# Mutating a minibinder against an N-acetyltransferase domain-containing protein

Target sequence: MPVDTHPIRILSQRLSIEPFCEQDAADSFPCITASLTRYMSWEPPASPEEYAQVWGQWLPAIADGSDIVFTVRELVNARFAGLVGLHHTGSETPELGIWIREDKHGLGFGGEAVRAIVQWAGQQVAAESFIYPVATQNRASRRIAEALGGVVIERRMAEKYDSVVYQIPGV

Starting binder sequence: MSADEIERLFRSFLSSRVNLRRLRIRVRRRSGRGFNIYIEYDRDFDDDDVDRVMRAFRRFRRYYYRRYGLELFLFLRRRRRR

This is the structural model for those sequences.
């Protein structure tokens, strides 16, 4: 069956979630700091040109639907709020990743975005469950996974940080 | 050092701390001095057993980093339900 190429727009109570496009780069780049990426597997790009090398690889994957980086924006003012990744969409267990810009932490945007993506993906990709790696010390992200029925299926230990991998049931 | 040598050394280090029959261990090279250690444990492995493996890994990682510059990564998971 051909992959459905309809424009993707996922709405929640406060958020609009759409596939990343080139125009989102200017809003997202300044938010990617050392403090934001402390609990992530990558380091901040040093320049907009380095960042373009990264998101340039996202665009063809988004177009064929194999990996989708989504831009999260607030509905009321269209302000950039963060990015959500849905990786290996053809897998039985696609992988989620999320970051919310630091000055918008504590507003429940992360949980709202992840819940919306999981609900959408349960209908659009034949996923039985989702993998959600979270730094062990990131209590807010762990609570999000647990609220969605996630259970820890793997523990990872690395020099940068330790993490747990949640398996979140599909809808 | 090779992945097989690291696996043998880690098994030896763990043998006094946990029952190795309840574990499956595999080591794969990740990069030049980097190695991934994969452990699957039986479902009757309790939280104390998991903590012992994690503490042992931290000591093992520290020693081999200081002595050989190795970068070791642990992937510790419970066996899947069938």
């Amino acid at each position: 069956m051909p992959v459905d190429t309809h424009p993707i727009r996922i709405l929640s109570q406060r958020l609009s979630i759409e596939p990343f496009c080139e125009q989102d780069a200017a809003d997202s780049f300044p938010c990617i700091t050392a403090s934001l990426t402390r609990y992530m597997s990558w380091e901040p790009p040093a320049s907009p040109e380095e960042y373009a090398q990264v998101w340039g690889q996202w665009l063809p994957a988004i177009a064929d639907g194999s990996d989708i980086v989504f831009t999260v924006r607030e509905l009321v003012n269209a302000r950039f709020a963060g990015l959500v990744g849905l990786h290996h969409t053809g897998s039985e267990t696609p992988e989620l990743g999320i970051w919310i810009r630091e000055d918008k932490h504590g507003l429940g945007f992360g949980g709202e975005a992840v819940r919306a993506i999981v609900q959408w993906a349960g209908q659009q990709v034949a996923a039985e469950s989702f993998i959600y790696p979270v730094a062990t010390q990131n209590r807010a992200s762990r609570r999000i996974a647990e609220a969605l029925g996630g259970v820890v299926i793997e523990r990872r230990m690395a020099e940068k940080y330790d993490s747990v991998v949640y398996q979140i049931p599909g809808v | 050092m090779s992945a097989d040598e690291i696996e043998r050394l880690f098994r030896s280090f763990l043998s006094s701390r946990v029952n190795l029959r309840r574990l499956r261990i595999r080591v794969r090279r990740r990069s030049g001095r980097g190695f991934n250690i994969y452990i699957e444990y039986d479902r009757d492995f309790d939280d104390d057993d998991v903590d012992r493996v994690m503490r042992a890994f931290r000591r093992f990682r520290r020693y081999y980093y200081r002595r050989y510059g190795l970068e070791l990564f642990l992937f510790l998971r419970r066996r899947r339900r069938r």

All structures and binding effects here are inferred by computation, not observed.

1. Q: The binder's L76 makes a backbone hydrogen bond with the target's R155, and its neighbour R77 rests against the target's E154. Explain whether the L76->W, R77->K candidate gains or loses predicted affinity compared with the starting design.

A: It loses a great deal, and the starting design remains the current lead. No reliable complex emerges. Lysine keeps the positive charge, so tryptophan's bulk is the likelier culprit, though the mutations are not tested separately.

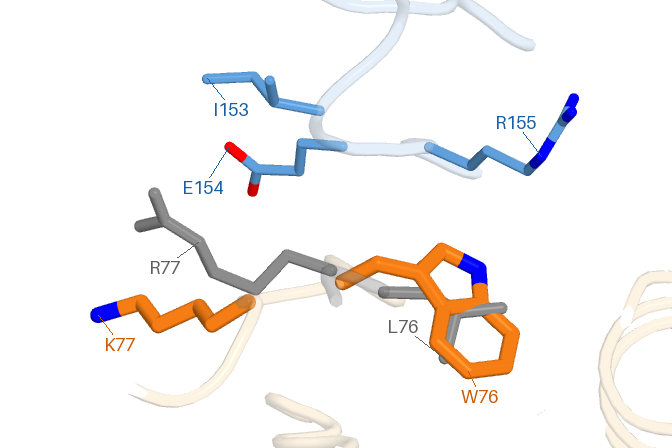
L76->W and R77->K, overlaid on the earlier pose near the target's I153, E154 and R155, with old side chains gray, new ones orange and target residues blue. Only one of the repeated predictions is pictured each time, with dashes for its possible hydrogen bonds; the discussion ignores those that don't recur across predictions.

2. Q: The binder's M54, R58 and L74 all lean on the target's M157. L74 also hydrogen-bonds to it backbone to backbone, and R58 forms a salt bridge with the target's D162. Is the target predicted to be bound less tightly after M54->V, R58->N and L74->W?

A: Yes, far less tightly, with no convincing docking. Two side chains around M157 shorten while another swells, plausibly spoiling the fit, and neutral asparagine cannot keep the salt bridge.

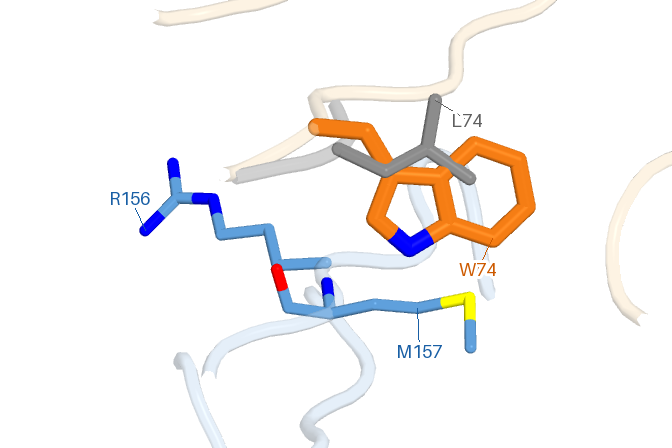
L74->W, superimposed on the earlier pose beside the target's R156 and M157.

3. Q: The binder's R28, in its first strand, has no lasting target contact, while F73, in its third, lies against the target's A158. If you tried R28->E and F73->R, what would you expect for predicted binding?

A: An improvement, making this the current lead. R73 still touches A158 and adds a salt bridge with the target's E159, although the binder's E71 now sits near that same negative charge. E28 makes no steady contact, so the new bridge probably explains the gain.

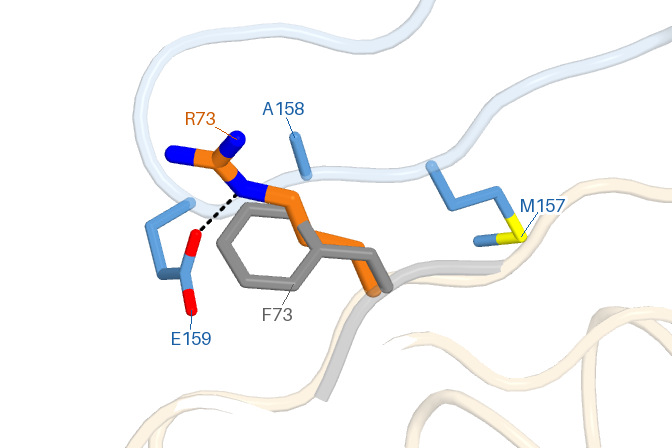
F73->R with the target's M157, A158 and E159.

4. Q: The binder's F75 rests on the target's R156, and L76 bonds to the backbone of R155. Could you tell me whether F75->L with L76->F improves predicted affinity?

A: No, it drops sharply, and the binding mode becomes uncertain. Neighbouring side chains on a strand point opposite ways, so this swap moves the aromatic ring to the other face. It may be missed at R156, too bulky at 76, or both.

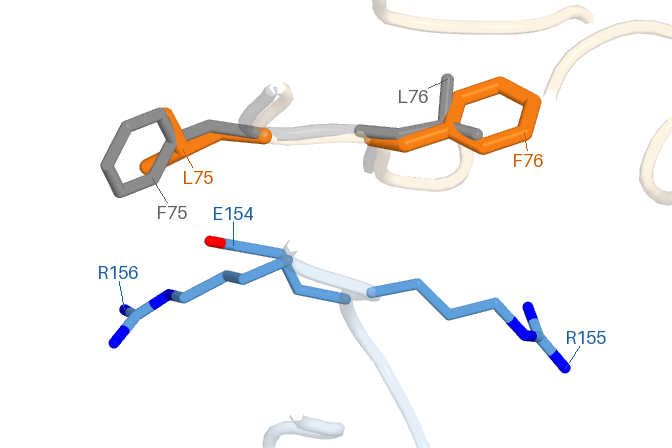
F75->L and L76->F with the target's E154, R155 and R156.

5. Q: In the current lead, the binder's R73 and R77 form salt bridges with the target's E159 and E154, respectively. Explain whether the R73->M, R77->E candidate gains or loses predicted affinity.

A: It loses heavily. M73 still touches the target's A158 and E77 touches E154, but both bridges vanish, and E77 brings negative charge against negative charge. These changes likely outweigh a new contact between the binder's V50 and the target's R155.

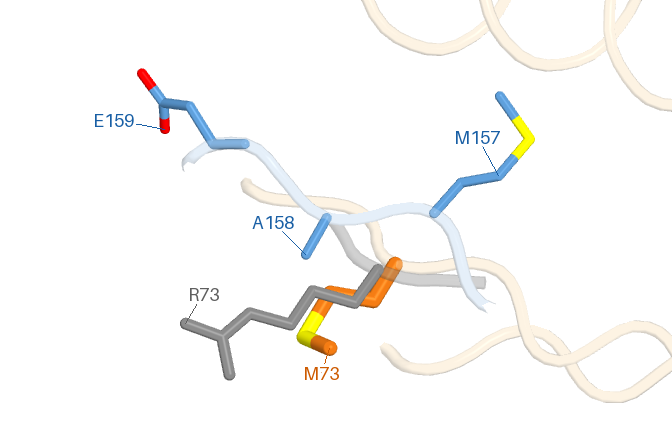
R73->M with the target's M157, A158 and E159.

6. Q: The binder's V50, in its second helix, grazes the target's R155, and E71 lies close to the similarly charged target residue E159. Is the target predicted to be bound less tightly after V50->Y and E71->H?

A: Yes, much less tightly, and no dependable complex is found. Removing the repulsion at 71 ought to help, which suggests that tyrosine is too large for position 50, but histidine cannot be cleared.

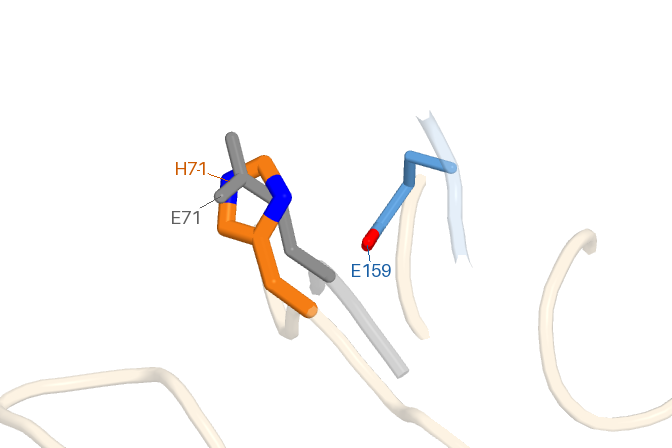
E71->H with the target's E159.

7. Q: The binder's D47 makes no steady target contact, E71 sits near the target's E159, and L76 bonds to the backbone of R155. If you tried D47->E, E71->R and L76->I, what would you expect for predicted binding?

A: An improvement, and all three mutations enter the current lead. The longer E47 reaches the target's R155 for a salt bridge, and R71 brushes E159 without the former repulsion. I76 keeps the backbone bond and adds packing against R155; its branched shape also suits strands. Any of these could contribute.

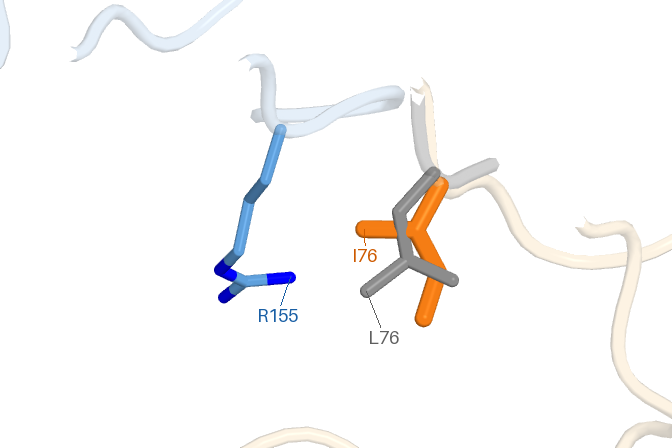
L76->I with the target's R155.

8. Q: The binder's R61 hydrogen-bonds to the backbone of the target's A158, L74 pairs with M157, and R77 bridges to E154. Please tell me whether R61->Y, L74->W and R77->N together improve predicted affinity.

A: No, it falls steeply, with no trustworthy docking. Asparagine gives up the charge facing E154, and tryptophan may crowd M157. Both W74 candidates fare badly, though each carries other mutations.

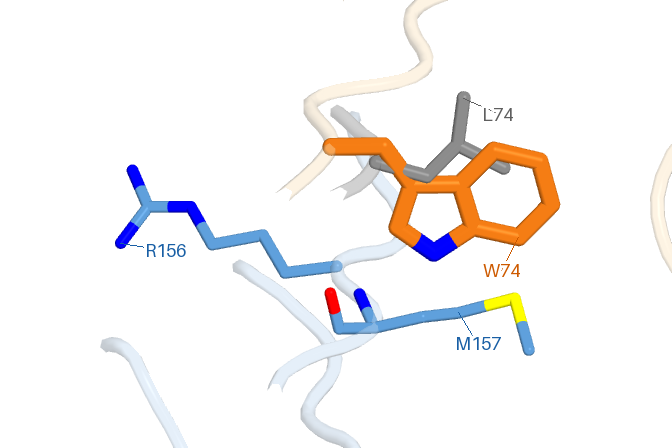
L74->W, placed on the earlier pose next to the target's R156 and M157.

9. Q: The binder's L72 lightly touches the target's M157 and E159, while I76 both bonds to and packs against R155. Explain whether the L72->Y, I76->W candidate gains or loses predicted affinity relative to the current lead.

A: It loses substantially, and its placement is unresolved. Every aromatic tried at 76 has accompanied a large decline, suggesting limited room where the strands pair. Tyrosine at 72 may add to the crowding.

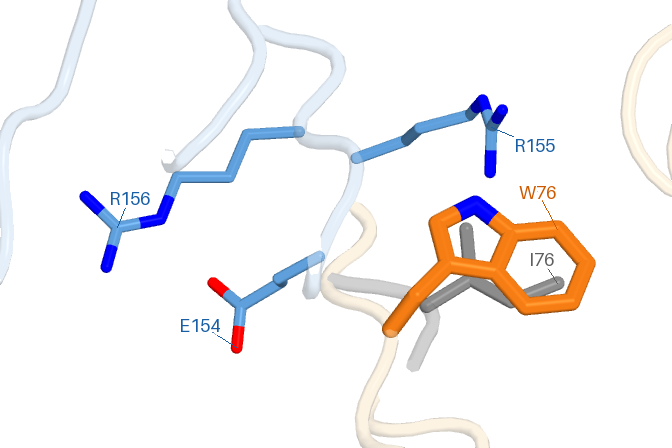
I76->W, overlaid on the earlier pose by the target's E154, R155 and R156.

10. Q: The binder's M54 lies against the target's R155 and M157, R71 skims E159, and L74 pairs with M157. Is the target predicted to be bound less tightly after M54->Y, R71->K and L74->F?

A: Yes, far less tightly, with no credible complex. Lysine preserves the charge at 71, so suspicion falls on the two rigid rings, which may overfill the space around M157.

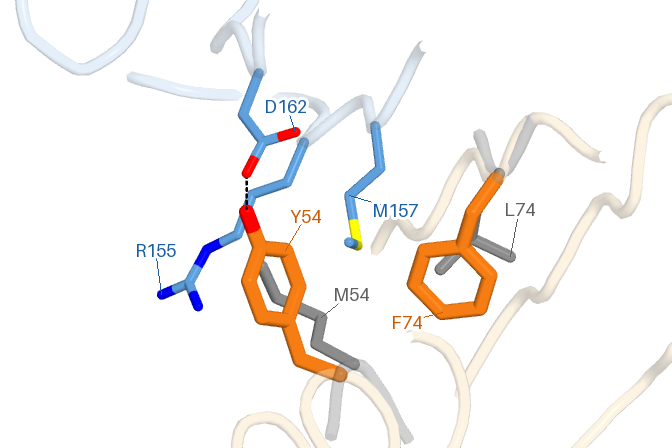
L74->F and M54->Y with the target's R155, M157 and D162.

11. Q: The binder's S12, in its first helix, has no steady target contact, and R61, in its second, hydrogen-bonds to the backbone of the target's A158. If you tried S12->E and R61->Q, what would you expect for predicted binding?

A: An improvement, and the candidate becomes the current lead. E12 makes no lasting contact, and Q61 gives up the hydrogen bond, only grazing the target's A158 and E159. The contacts do not explain this gain.

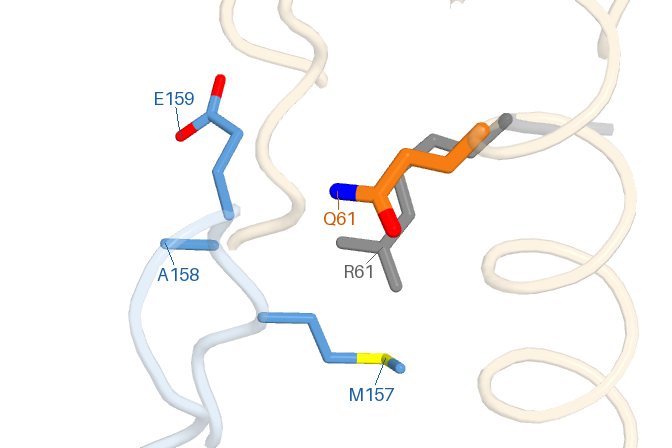
R61->Q with the target's M157, A158 and E159.

12. Q: In the current lead, the binder's E47 no longer holds a steady target contact, while F57 rests on the target's M157. Could you say whether E47->R with F57->D improves predicted affinity?

A: No, it drops greatly, and no reliable arrangement appears. Aspartate puts a charge where a hydrophobic ring covered methionine, which is probably costly. R47 might also repel the target's R155.

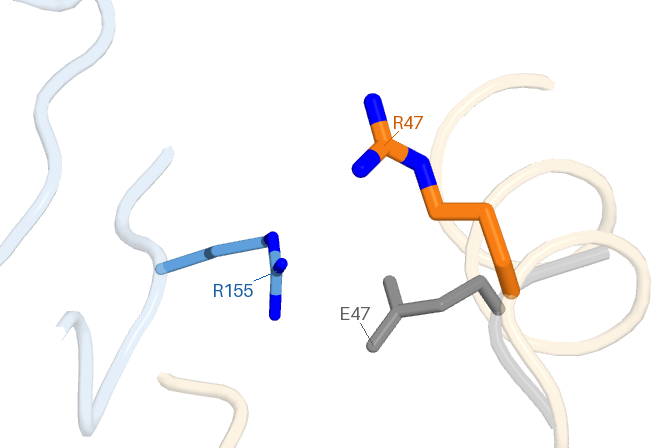
E47->R, superimposed on the earlier pose near the target's R155.

13. Q: The binder's R30 now forms a salt bridge with the target's E159, V50 grazes R155, and I76 bonds to and packs against R155. Explain whether the R30->H, V50->P, I76->V candidate gains or loses predicted affinity.

A: It loses a lot. H30 and P50 make no steady target contact, and the shorter V76 keeps the backbone bond but not the packing. These losses probably add up, and proline may also distort the second helix.

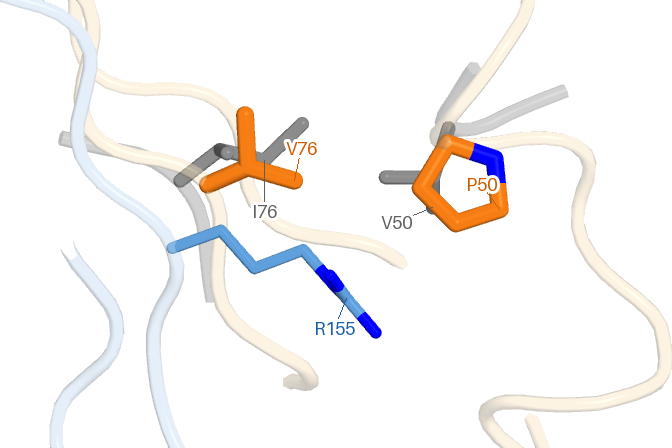
I76->V and V50->P with the target's R155.

14. Q: The binder's R77 lies along the target's E154 and forms a salt bridge with it, while R78 just reaches I153. Is the target predicted to be bound less tightly after R77->I and R78->V?

A: Yes, much less tightly, and the docking is uncertain. Both replacements suit a strand, but neither offers E154 a positive charge. Losing that bridge is a plausible cause.

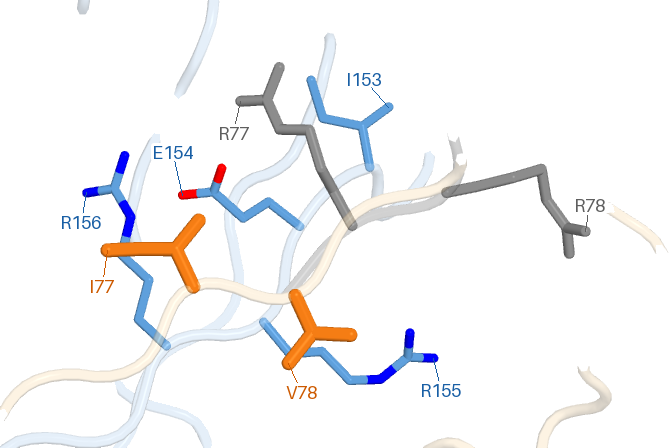
R77->I and R78->V, placed on the earlier pose beside the target's I153, E154, R155 and R156.

15. Q: The binder's R73 touches the target's A158 and bridges to E159, while F75 lies across E154 and R156. If you tried R73->E and F75->W, what would you expect for predicted binding?

A: A decline. E73 still touches A158 and hydrogen-bonds to the backbone of E159, but it sets like charges together, and the bridges from both 73 and the binder's R30 disappear. W75 keeps only the R156 contact. The charge reversal is likely the main cost.

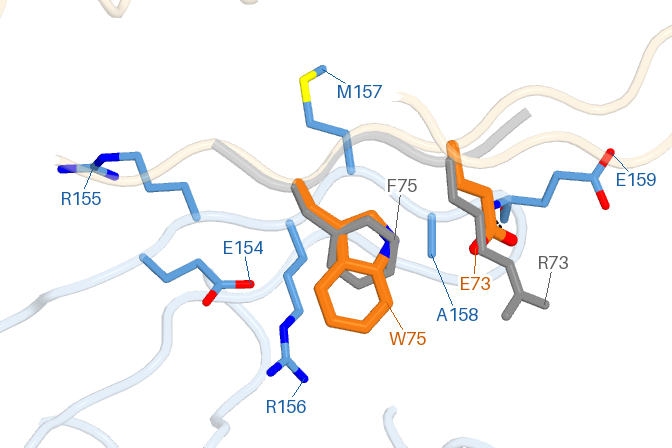
R73->E and F75->W with the target's E154 through E159.

16. Q: The binder's L72 brushes the target's M157 and E159, and I76 bonds to and packs against R155. Would you tell me whether L72->K with I76->R improves predicted affinity?

A: No, it falls sharply, with no convincing complex. Arginine at 76 would face the positively charged R155, and lysine at 72 brings charge near the hydrophobic M157. Either could disrupt the pairing.

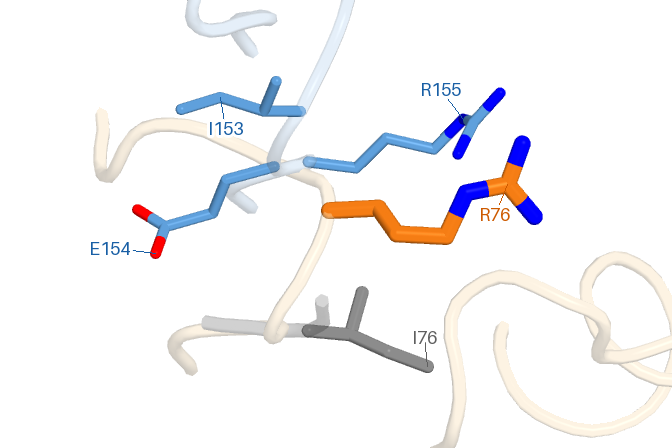
I76->R, overlaid on the earlier pose near the target's I153, E154 and R155.

The best design overall is candidate 11, which carries S12->E, R28->E, D47->E, R61->Q, E71->R, F73->R and L76->I. It is predicted to bind far better than the start, with a confidently modelled interface.

Final sequence: MSADEIERLFREFLSSRVNLRRLRIRVERRSGRGFNIYIEYDRDFDEDDVDRVMRAFRRFQRYYYRRYGLRLRLFIRRRRRR

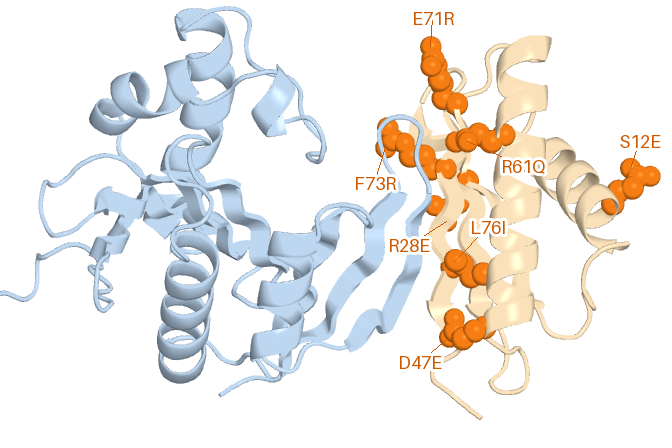
The whole final complex, with the target pale blue, the binder pale orange and side chains that differ from the start as orange spheres.

For this target, the predictions favor a binder strand that pairs with the backbone of the target's R155 and M157 through positions 76 and 74. Medium-sized aliphatic side chains suit these positions, leucine at 74 and isoleucine at 76, with phenylalanine between them covering the target's E154 and R156. From the second helix, the binder's M54, F57 and R58 enclose M157. Around this core, arginines meet the target's acids: binder positions 30 and 73 pair with E159, 58 with D162, and 77 with E154.

The predictions disfavor aromatics at 74 and 76, short or charged replacements around M157, proline in the second helix, and acidic residues facing E154 or E159. Because every candidate combines mutations, these preferences remain inferences from groups of changes.